A tryptophan on one of the target's helices is the landmark of this site. The target is a NIPSNAP domain-containing protein, possibly just one domain of it, and the surface in question spans both helices and strands, mixing nonpolar side chains with polar and charged ones.

Target sequence: MKHLTQTTWEVAQGREGDFIKVCRRSTQIHQRLGAEKVLLLNNVAGPGHTMTYVCSFPDAVALGAFLEALPSDDDWRALGGEFVSDPPARMVSQHITQDLFS

The starting design, a minibinder of 94 residues: MKKKKLILEEPEAGKKKTPKEPFSQAIELFSVLEEALQENPDSTVKVTVKDKKGKTKTLKYKPQFVPFDYLFSFIKANMKPGDTATIDVTIPPN

Structure prediction before any mutation:
């Protein structure tokens, strides 16, 4: 059964382009580390200035392996350092979900 | 003021991990942090890593500024085999 991580971000006004660039980099890293699909979702309707970053995994074991790989990945550590130094967004929520139709 | 506690363990050297152990630990952390964040965005997290000799190291976080997967990864990166991490969550009143 597919498992997902879903992170909702409040993006700082005027920083939307910066946040999207960060998410393009994180997509490449996360796919290399086992994410099958990565989506960055912008609200066409709903709360403004929020975006949702979604990673999917084929099962719980794959998600667990991904979470174990993140802390030692040099590209991830570099991206995290850049993000923390001048954050374009703050996290509103994060969830782990199952796709019950998968 | 509400308080929640979670304990994570890193297996000793030579002990088996099950394939689902990282997922199970992450689920416990995400559940506690999501509940805290939804109840009060000013909730705080204190992580105390304790080695086998009882020596401790303490880190503090605010969940609204640190993605939960980054926090989980950072905690595990600061643990050696046989260490435990105590995660104390404080949820201020609204």
């Amino acid at each position: 059964m597919k498992h997902l991580t879903q992170t909702t971000w409040e993006v700082a006004q005027g920083r939307e382009g910066d946040f999207i660039k960060v998410c393009r980099r994180s997509t490449q890293i996360h796919q290399r580390l086992g994410a099958e699909k990565v989506l960055l979702l912008n609200n066409v309707a709903g709360p403004g200035h929020t975006m949702t970053y979604v990673c999917s995994f084929p099962d719980a074991v794959a998600l667990g392996a991904f979470l174990e790989a993140l802390p030692s990945d040099d590209d991830w550590r570099a991206l995290g350092g850049e993000f923390v130094s001048d954050p374009p967004a703050r996290m509103v929520s994060q969830h782990i979900t199952q796709d019950l139709f998968s | 003021m509400k308080k929640k506690k979670l304990i994570l363990e890193e297996p000793e050297a030579g002990k088996k991990k099950t394939p689902k152990e990282p997922f199970s630990q992450a689920i416990e952390l995400f559940s506690v942090l999501e509940e805290a964040l939804q109840e009060n965005p000013d909730s705080t997290v204190k992580v105390t890593v304790k080695d086998k000799k009882g020596k401790t190291k303490t880190l503090k976080y605010k969940p609204q500024f640190v993605p939960f997967d980054y926090l989980f990864s950072f905690i595990k990166a600061n643990m050696k085999p046989g260490d435990t991490a105590t995660i104390d969550v404080t949820i201020p009143p609204n």

All structures and effects here come from comparing computed models, not from measurement. Each step makes one substitution in the best design so far and is judged against that design.

## Step 1: Ser73Met

The predicted interface for Ser73Met is likely worse than that of the starting design. The substitution replaces a small hydroxyl side chain in the binder's second helix with a long, flexible, nonpolar one. Neither design can be placed on the target with confidence, so no contact explains the difference. Serine stays.

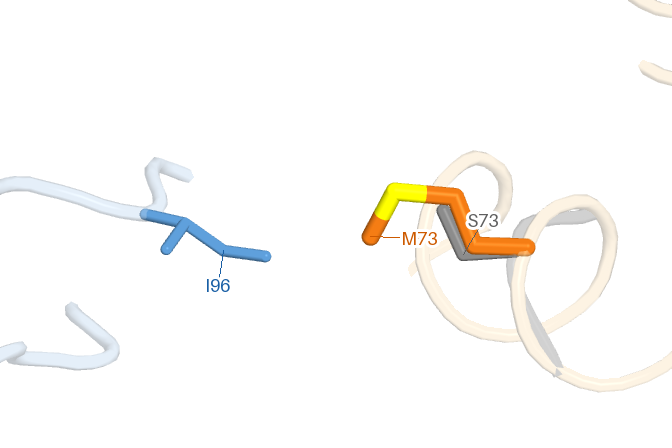
Ser73Met near target Ile96, with the old binder laid onto the new pose, the old side chain in gray, the new one in orange and the target residue in blue. Each close-up shows one of several predicted models, with close polar atoms joined by dashes; only those that persist from model to model count as bonds in the text.

## Step 2: Glu34Leu

Against the target, the Glu34Leu variant is predicted to perform worse than the starting design. Leucine removes a negative charge from the binder's first helix, along with the side chain's ability to accept hydrogen bonds. That loss may matter, but the pose is uncertain both before and after, and the substitution is dropped.

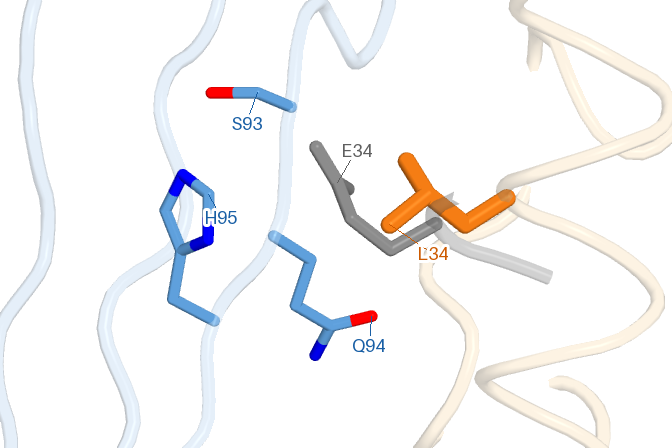
Glu34Leu with target Ser93, Gln94 and His95.

## Step 3: Leu37Ile

What Leu37Ile produces is essentially unaltered predicted binding. This first-helix position keeps its size and nonpolar character, while the branch in the side chain moves closer to the backbone. Isoleucine just grazes target Met91 and Val92, and the starting design offers no reliable contacts for comparison. Leucine is retained.

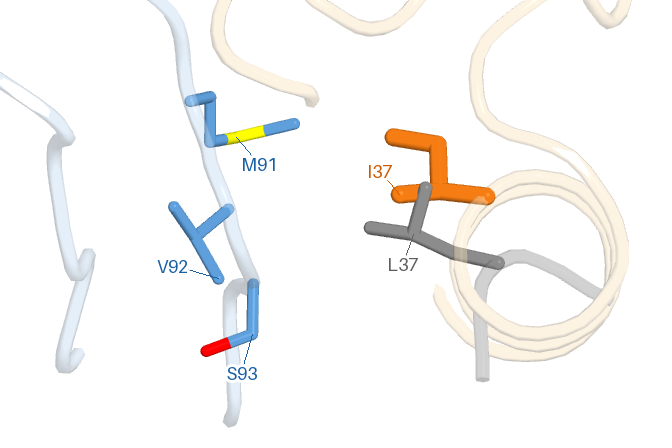
Leu37Ile beside target Met91, Val92 and Ser93.

## Step 4: Pro67Val

The Pro67Val change seems to hurt modelled binding. Binder Pro67 lies in the loop just ahead of the second helix, where its ring restricts the backbone. Valine is also nonpolar but allows more movement, which could be a cost. With no dependable pose for either design, that remains a guess, and proline stays.

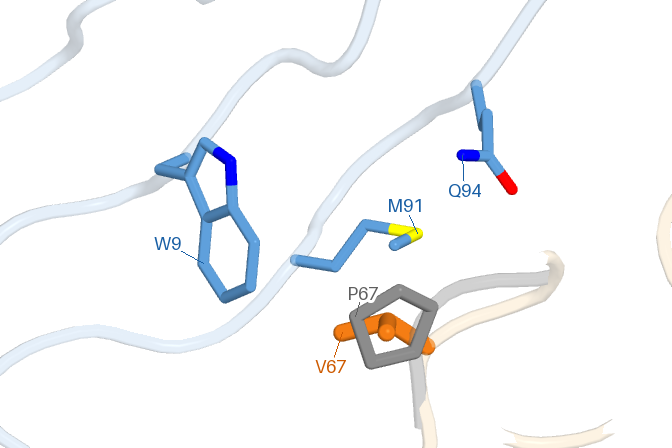
Pro67Val with target Trp9, Met91 and Gln94.

## Step 5: Asp69Ala

Asp69Ala is a predicted loss for binding. Alanine removes a carboxylate near the beginning of the binder's second helix, a place where aspartate often stabilizes the first turn. Neither version settles convincingly on the target, so an effect on the helix cannot be told apart from one on the interface. Aspartate is kept.

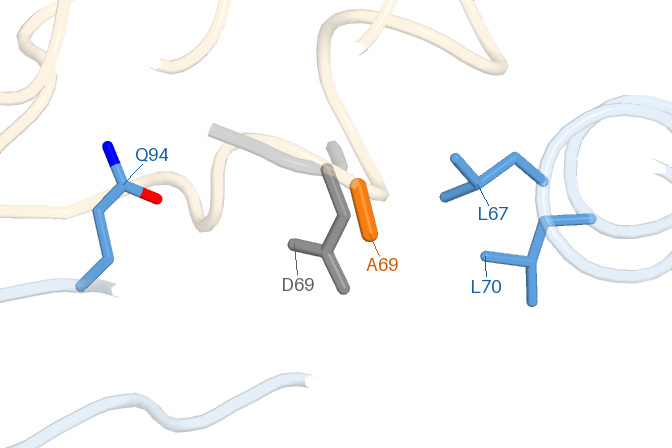
Asp69Ala near target Leu67, Leu70 and Gln94.

## Step 6: Glu34Lys

Glu34Lys is expected to leave the binder's hold on the target looser than in the starting design. Lysine keeps a long, polar side chain on the first helix but reverses its charge. Taken with the leucine result, this suggests that the acid itself is useful, although there are no trustworthy contacts to confirm it. Glutamate remains.

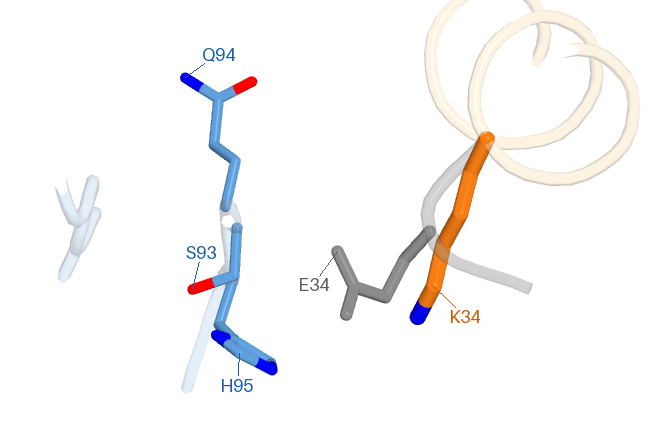
Glu34Lys alongside target Ser93, Gln94 and His95.

## Step 7: Phe68Leu

The computed interface for Phe68Leu is likely poorer than that of the best design so far, still the starting sequence. At the start of the binder's second helix, a broad aromatic ring gives way to a smaller aliphatic group. Reduced packing surface is a plausible cause, but both poses are too uncertain to show it. Phenylalanine stays.

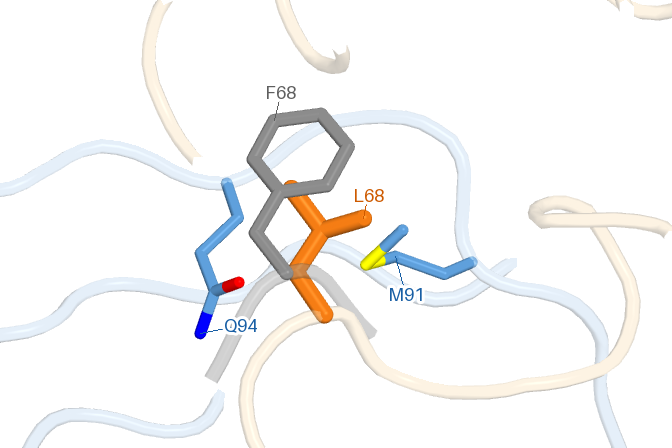
Phe68Leu with target Met91 and Gln94.

## Step 8: Ser73Tyr

The Ser73Tyr variant fares worse in the predictions than the starting design and is set aside. Tyrosine retains a hydroxyl at this second-helix position but carries it on the far end of a large ring. Again, no firm pose emerges. Since methionine also ranks lower, a reasonable inference is that the position prefers a small side chain.

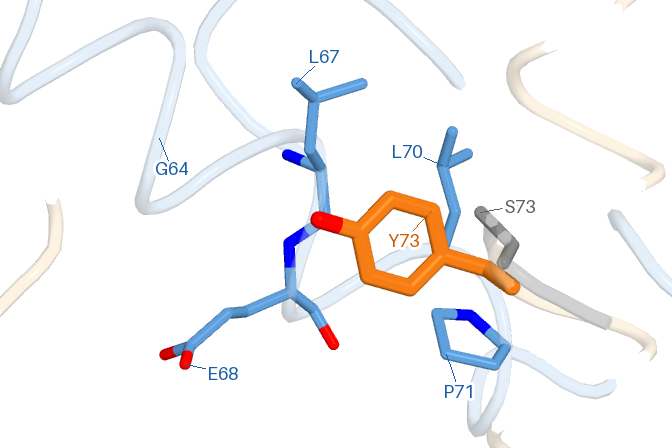
Ser73Tyr among target Gly64, Leu67, Glu68, Leu70 and Pro71.

## Step 9: Glu34Phe

What Glu34Phe yields is weaker predicted binding, so glutamate stays. The binder's placement is unresolved with either residue, leaving only the chemistry to go on. An aromatic ring, like leucine and lysine before it, lacks both the negative charge and the hydrogen-bond acceptors that glutamate brings to the first helix.

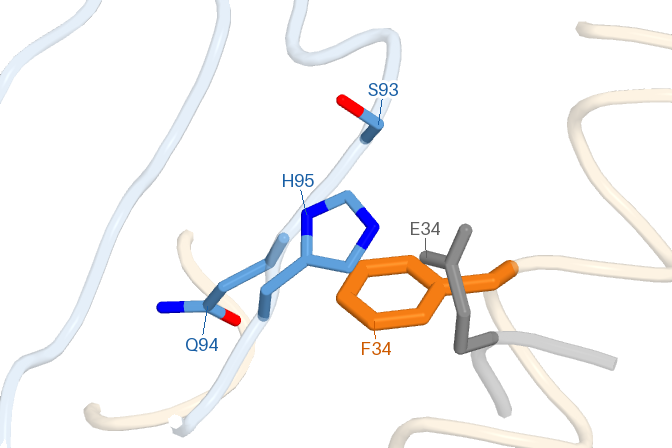
Glu34Phe next to target Ser93, Gln94 and His95.

## Step 10: Ala26Glu

The Ala26Glu change appears to harm computed binding. It puts a larger, charged side chain in place of a methyl group in the binder's first helix. Such a group is costly if it is buried without a partner, but neither design has a pose reliable enough to tell whether that happens here. Alanine is retained.

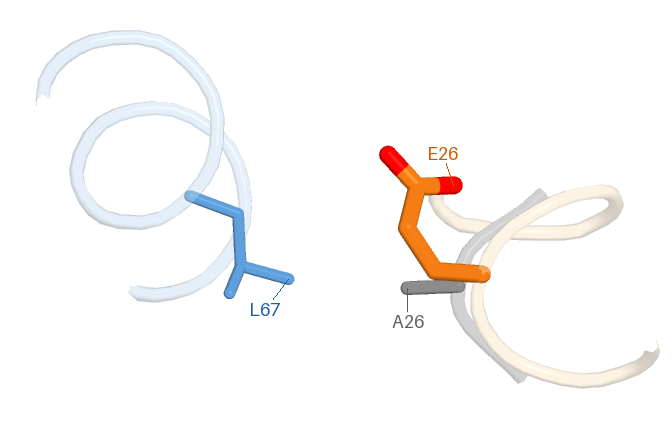
Ala26Glu near target Leu67.

## Step 11: Phe74Glu

Phe74Glu is a large gain for predicted binding, and the variant becomes the best design so far. With phenylalanine at this second-helix position, the binder has no well-defined place on the target. With glutamate it has one, and binder Glu74 forms a salt bridge with target Arg77, the neighbor of the landmark Trp76.

The likely reason is charge complementarity. A carboxylate can pair with the positive guanidinium group of arginine and accept hydrogen bonds from it. Because such a pairing is more selective than nonpolar packing, it may help fix the whole binder in one orientation.

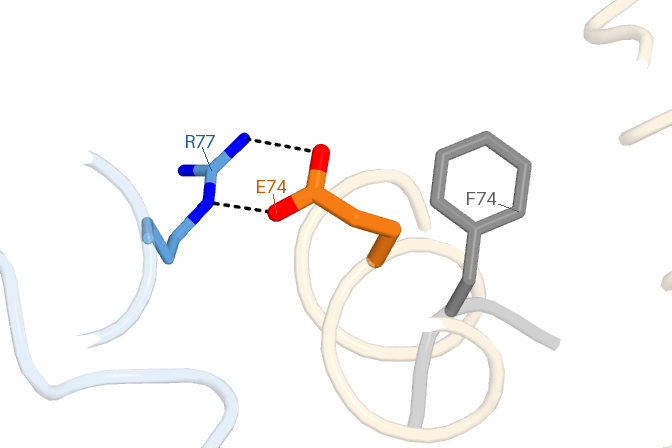
Phe74Glu with target Arg77.

## Step 12: Glu34Arg

Glu34Arg leaves the binder's modelled hold far looser than that of the best design so far. In that design, binder Glu34 rests against target Ser93 and Gln94 and forms a hydrogen bond to the backbone of Gln94. Arginine only brushes target Gln94 and His95. Nearby, binder Leu37 loses its packing against target Met91, and binder Gln38 loses its hydrogen bond to the backbone of target Val92.

New contacts at the other end of the first helix, from binder Pro19 to target Val61 and binder Phe23 to target Ile96, do not compensate. Glutamate probably anchors the helix to the target strand by accepting a hydrogen bond, which none of the four replacement side chains tried here can do. It is kept.

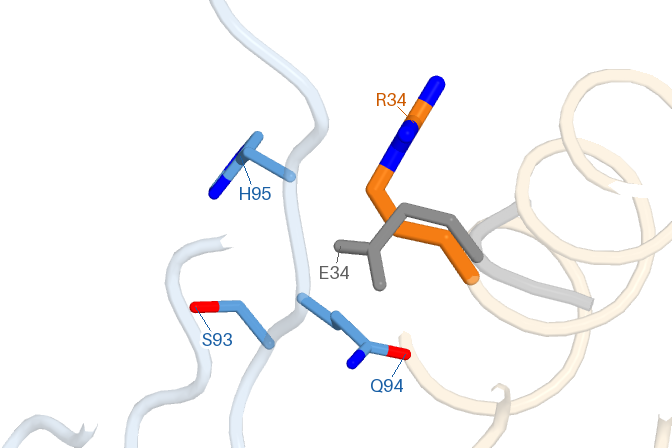
Glu34Arg beside target Ser93, Gln94 and His95.

## Step 13: Asp69Pro

The predicted interface with Asp69Pro is likely worse than that of the best design so far. Both residues lie against target Trp76, so the contacts do not explain the drop. Proline and alanine both remove the carboxylate, which suggests that a polar or acidic group is useful this early in the binder's second helix. Aspartate stays.

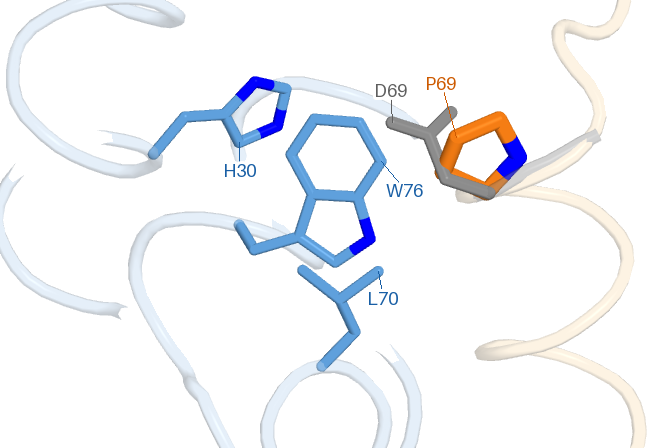
Asp69Pro with target His30, Leu70 and Trp76.

## Step 14: Pro63Leu

Against the target, the Pro63Leu variant is computed to perform better than the best design so far, and it is carried forward. This binder loop position makes only glancing contact with target Met91, before and after. The gains appear elsewhere: binder Phe23 now packs against target His3 and Ala60, and binder Glu34 adds a hydrogen bond to target His95. The effect therefore looks indirect, perhaps because a less constrained loop lets the first helix seat more fully.

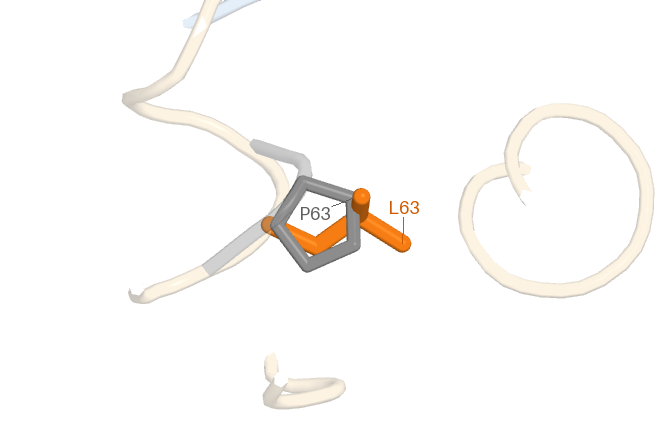
Pro63Leu in close-up, with no target residue near enough to be drawn.

## Step 15: Leu33Tyr

What Leu33Tyr brings is weaker predicted binding. Leu33, in the binder's first helix, makes no consistent contact with the target, whereas tyrosine reaches target Met91 and forms a hydrogen bond to target Gln94. Binder Phe30 also gains a contact with target His95.

However, binder Glu34 loses its packing against target Ser93 and His95, as well as its hydrogen bond to His95. The new contacts seem to be worth less than those the neighboring glutamate gives up, and leucine is retained.

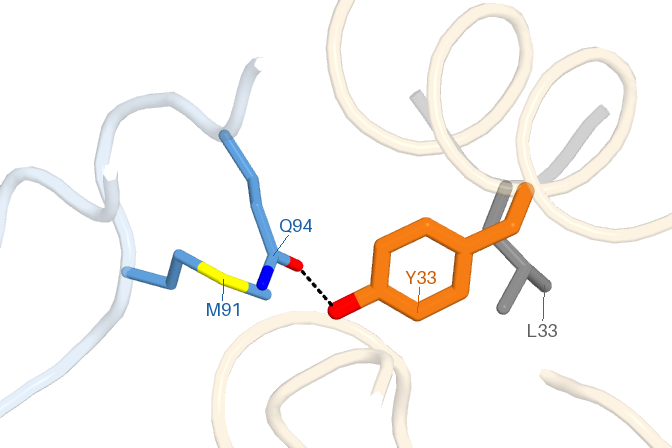
Leu33Tyr alongside target Met91 and Gln94.

## Step 16: Pro67Phe

The Pro67Phe change seems to do little or nothing to modelled binding. In the binder's loop, proline already sits against target Trp9 and Phe83. Phenylalanine keeps both contacts and extends to target Trp76 and Gly80, while binder Tyr61 picks up target Val84 and binder Asp69 picks up target Leu70.

In exchange, binder Phe30 loses contact with target Gln94, and binder Glu34 loses both its packing and its hydrogen bond with target His95. Gains around the loop plausibly cancel losses along the strand. Proline stays.

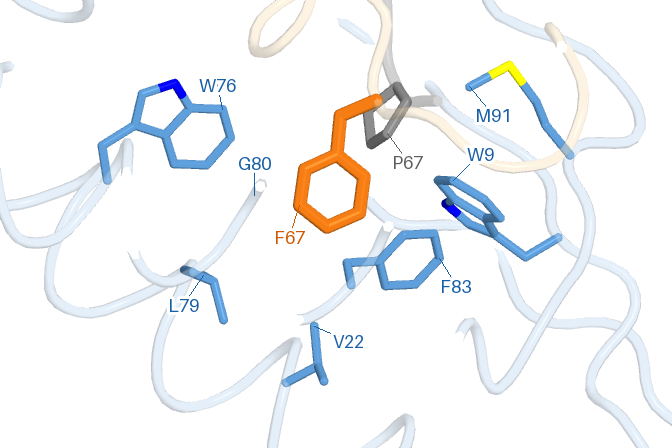
Pro67Phe among target Trp9, Trp76, Gly80, Phe83 and neighboring residues.

## Step 17: Phe65Tyr

Phe65Tyr is predicted to be roughly neutral for binding and is not adopted. Either ring at this binder loop position lies against target Pro87, Ala89 and Arg90, which suggests that the ring does the work and the hydroxyl adds little. An extra contact between binder Pro19 and target Gly64 brings no clear advantage.

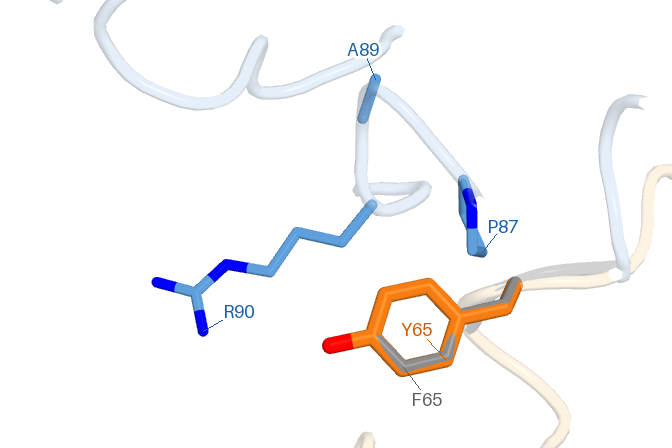
Phe65Tyr with target Pro87, Ala89 and Arg90.

## Step 18: Pro22Val

Pro22Val leaves the binder's predicted hold tighter than that of the best design so far, and it is kept. Proline, early in the first helix, contacts target Glu68, and valine reaches target Leu67 as well. Binder Pro19 also gains packing against target Gly64 and Ala65. Valine's branched, nonpolar side chain probably suits the leucine, and restoring a backbone NH may help the helix settle. This one substitution cannot separate the two effects.

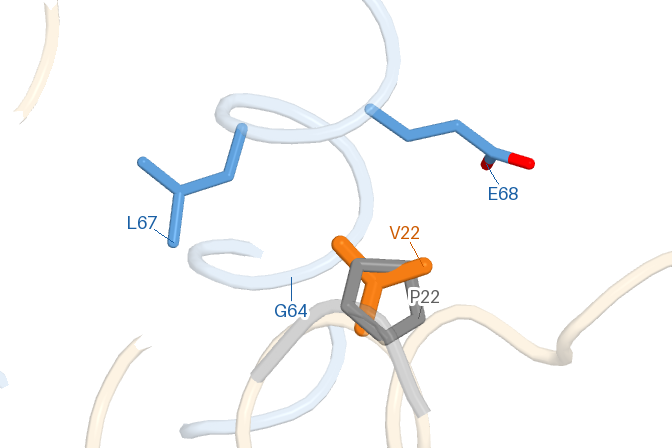
Pro22Val near target Gly64, Leu67 and Glu68.

## The resulting design

The best design overall carries Phe74Glu, Pro63Leu and Pro22Val. Its predicted binding is far better than that of the starting design, and its interface is modelled with confidence.

Final sequence: MKKKKLILEEPEAGKKKTPKEVFSQAIELFSVLEEALQENPDSTVKVTVKDKKGKTKTLKYKLQFVPFDYLFSEIKANMKPGDTATIDVTIPPN

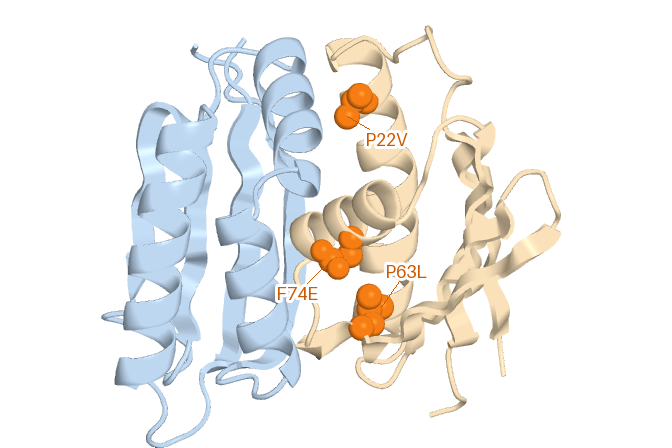
The whole final complex, with the target in pale blue, the binder in pale orange and the side chains that differ from the start as orange spheres.

## What the target wants

Above all, the predictions favor a glutamate on each of the binder's two interface helices. Binder Glu74 pairs with target Arg77 and accounts for the largest improvement. Binder Glu34 forms hydrogen bonds with target His95 and the backbone of target Gln94, and it outranks aliphatic, aromatic and positively charged replacements. Binder Gln38 and the backbone of binder Gln64 add hydrogen bonds to the same strand, at target Val92 and Met91 respectively, though neither position is tested.

Nonpolar packing fills out the modelled interface. Binder position 65 accepts either phenylalanine or tyrosine, and position 37 either leucine or isoleucine. Position 67, against target Trp9 and Phe83, does about equally well with proline or phenylalanine and worse with valine. Valine is preferred to proline at binder position 22, as is leucine at 63, the latter apparently indirectly. Binder Phe23 and Tyr70 each touch several target residues, but their worth is inferred from contacts alone.

In the binder's second helix, the predictions favor keeping the aromatic Phe68 against target Met91, the acidic Asp69 against target Trp76, and the small Ser73, which forms a hydrogen bond to that tryptophan. The comparisons at 68 and 73 rest on uncertain poses, as does the preference for alanine over glutamate at binder position 26. The changes to avoid are added bulk at 73, removal of the acid at 34 or 69, and larger side chains whose new contacts come at the expense of those between binder Glu34 and the target strand.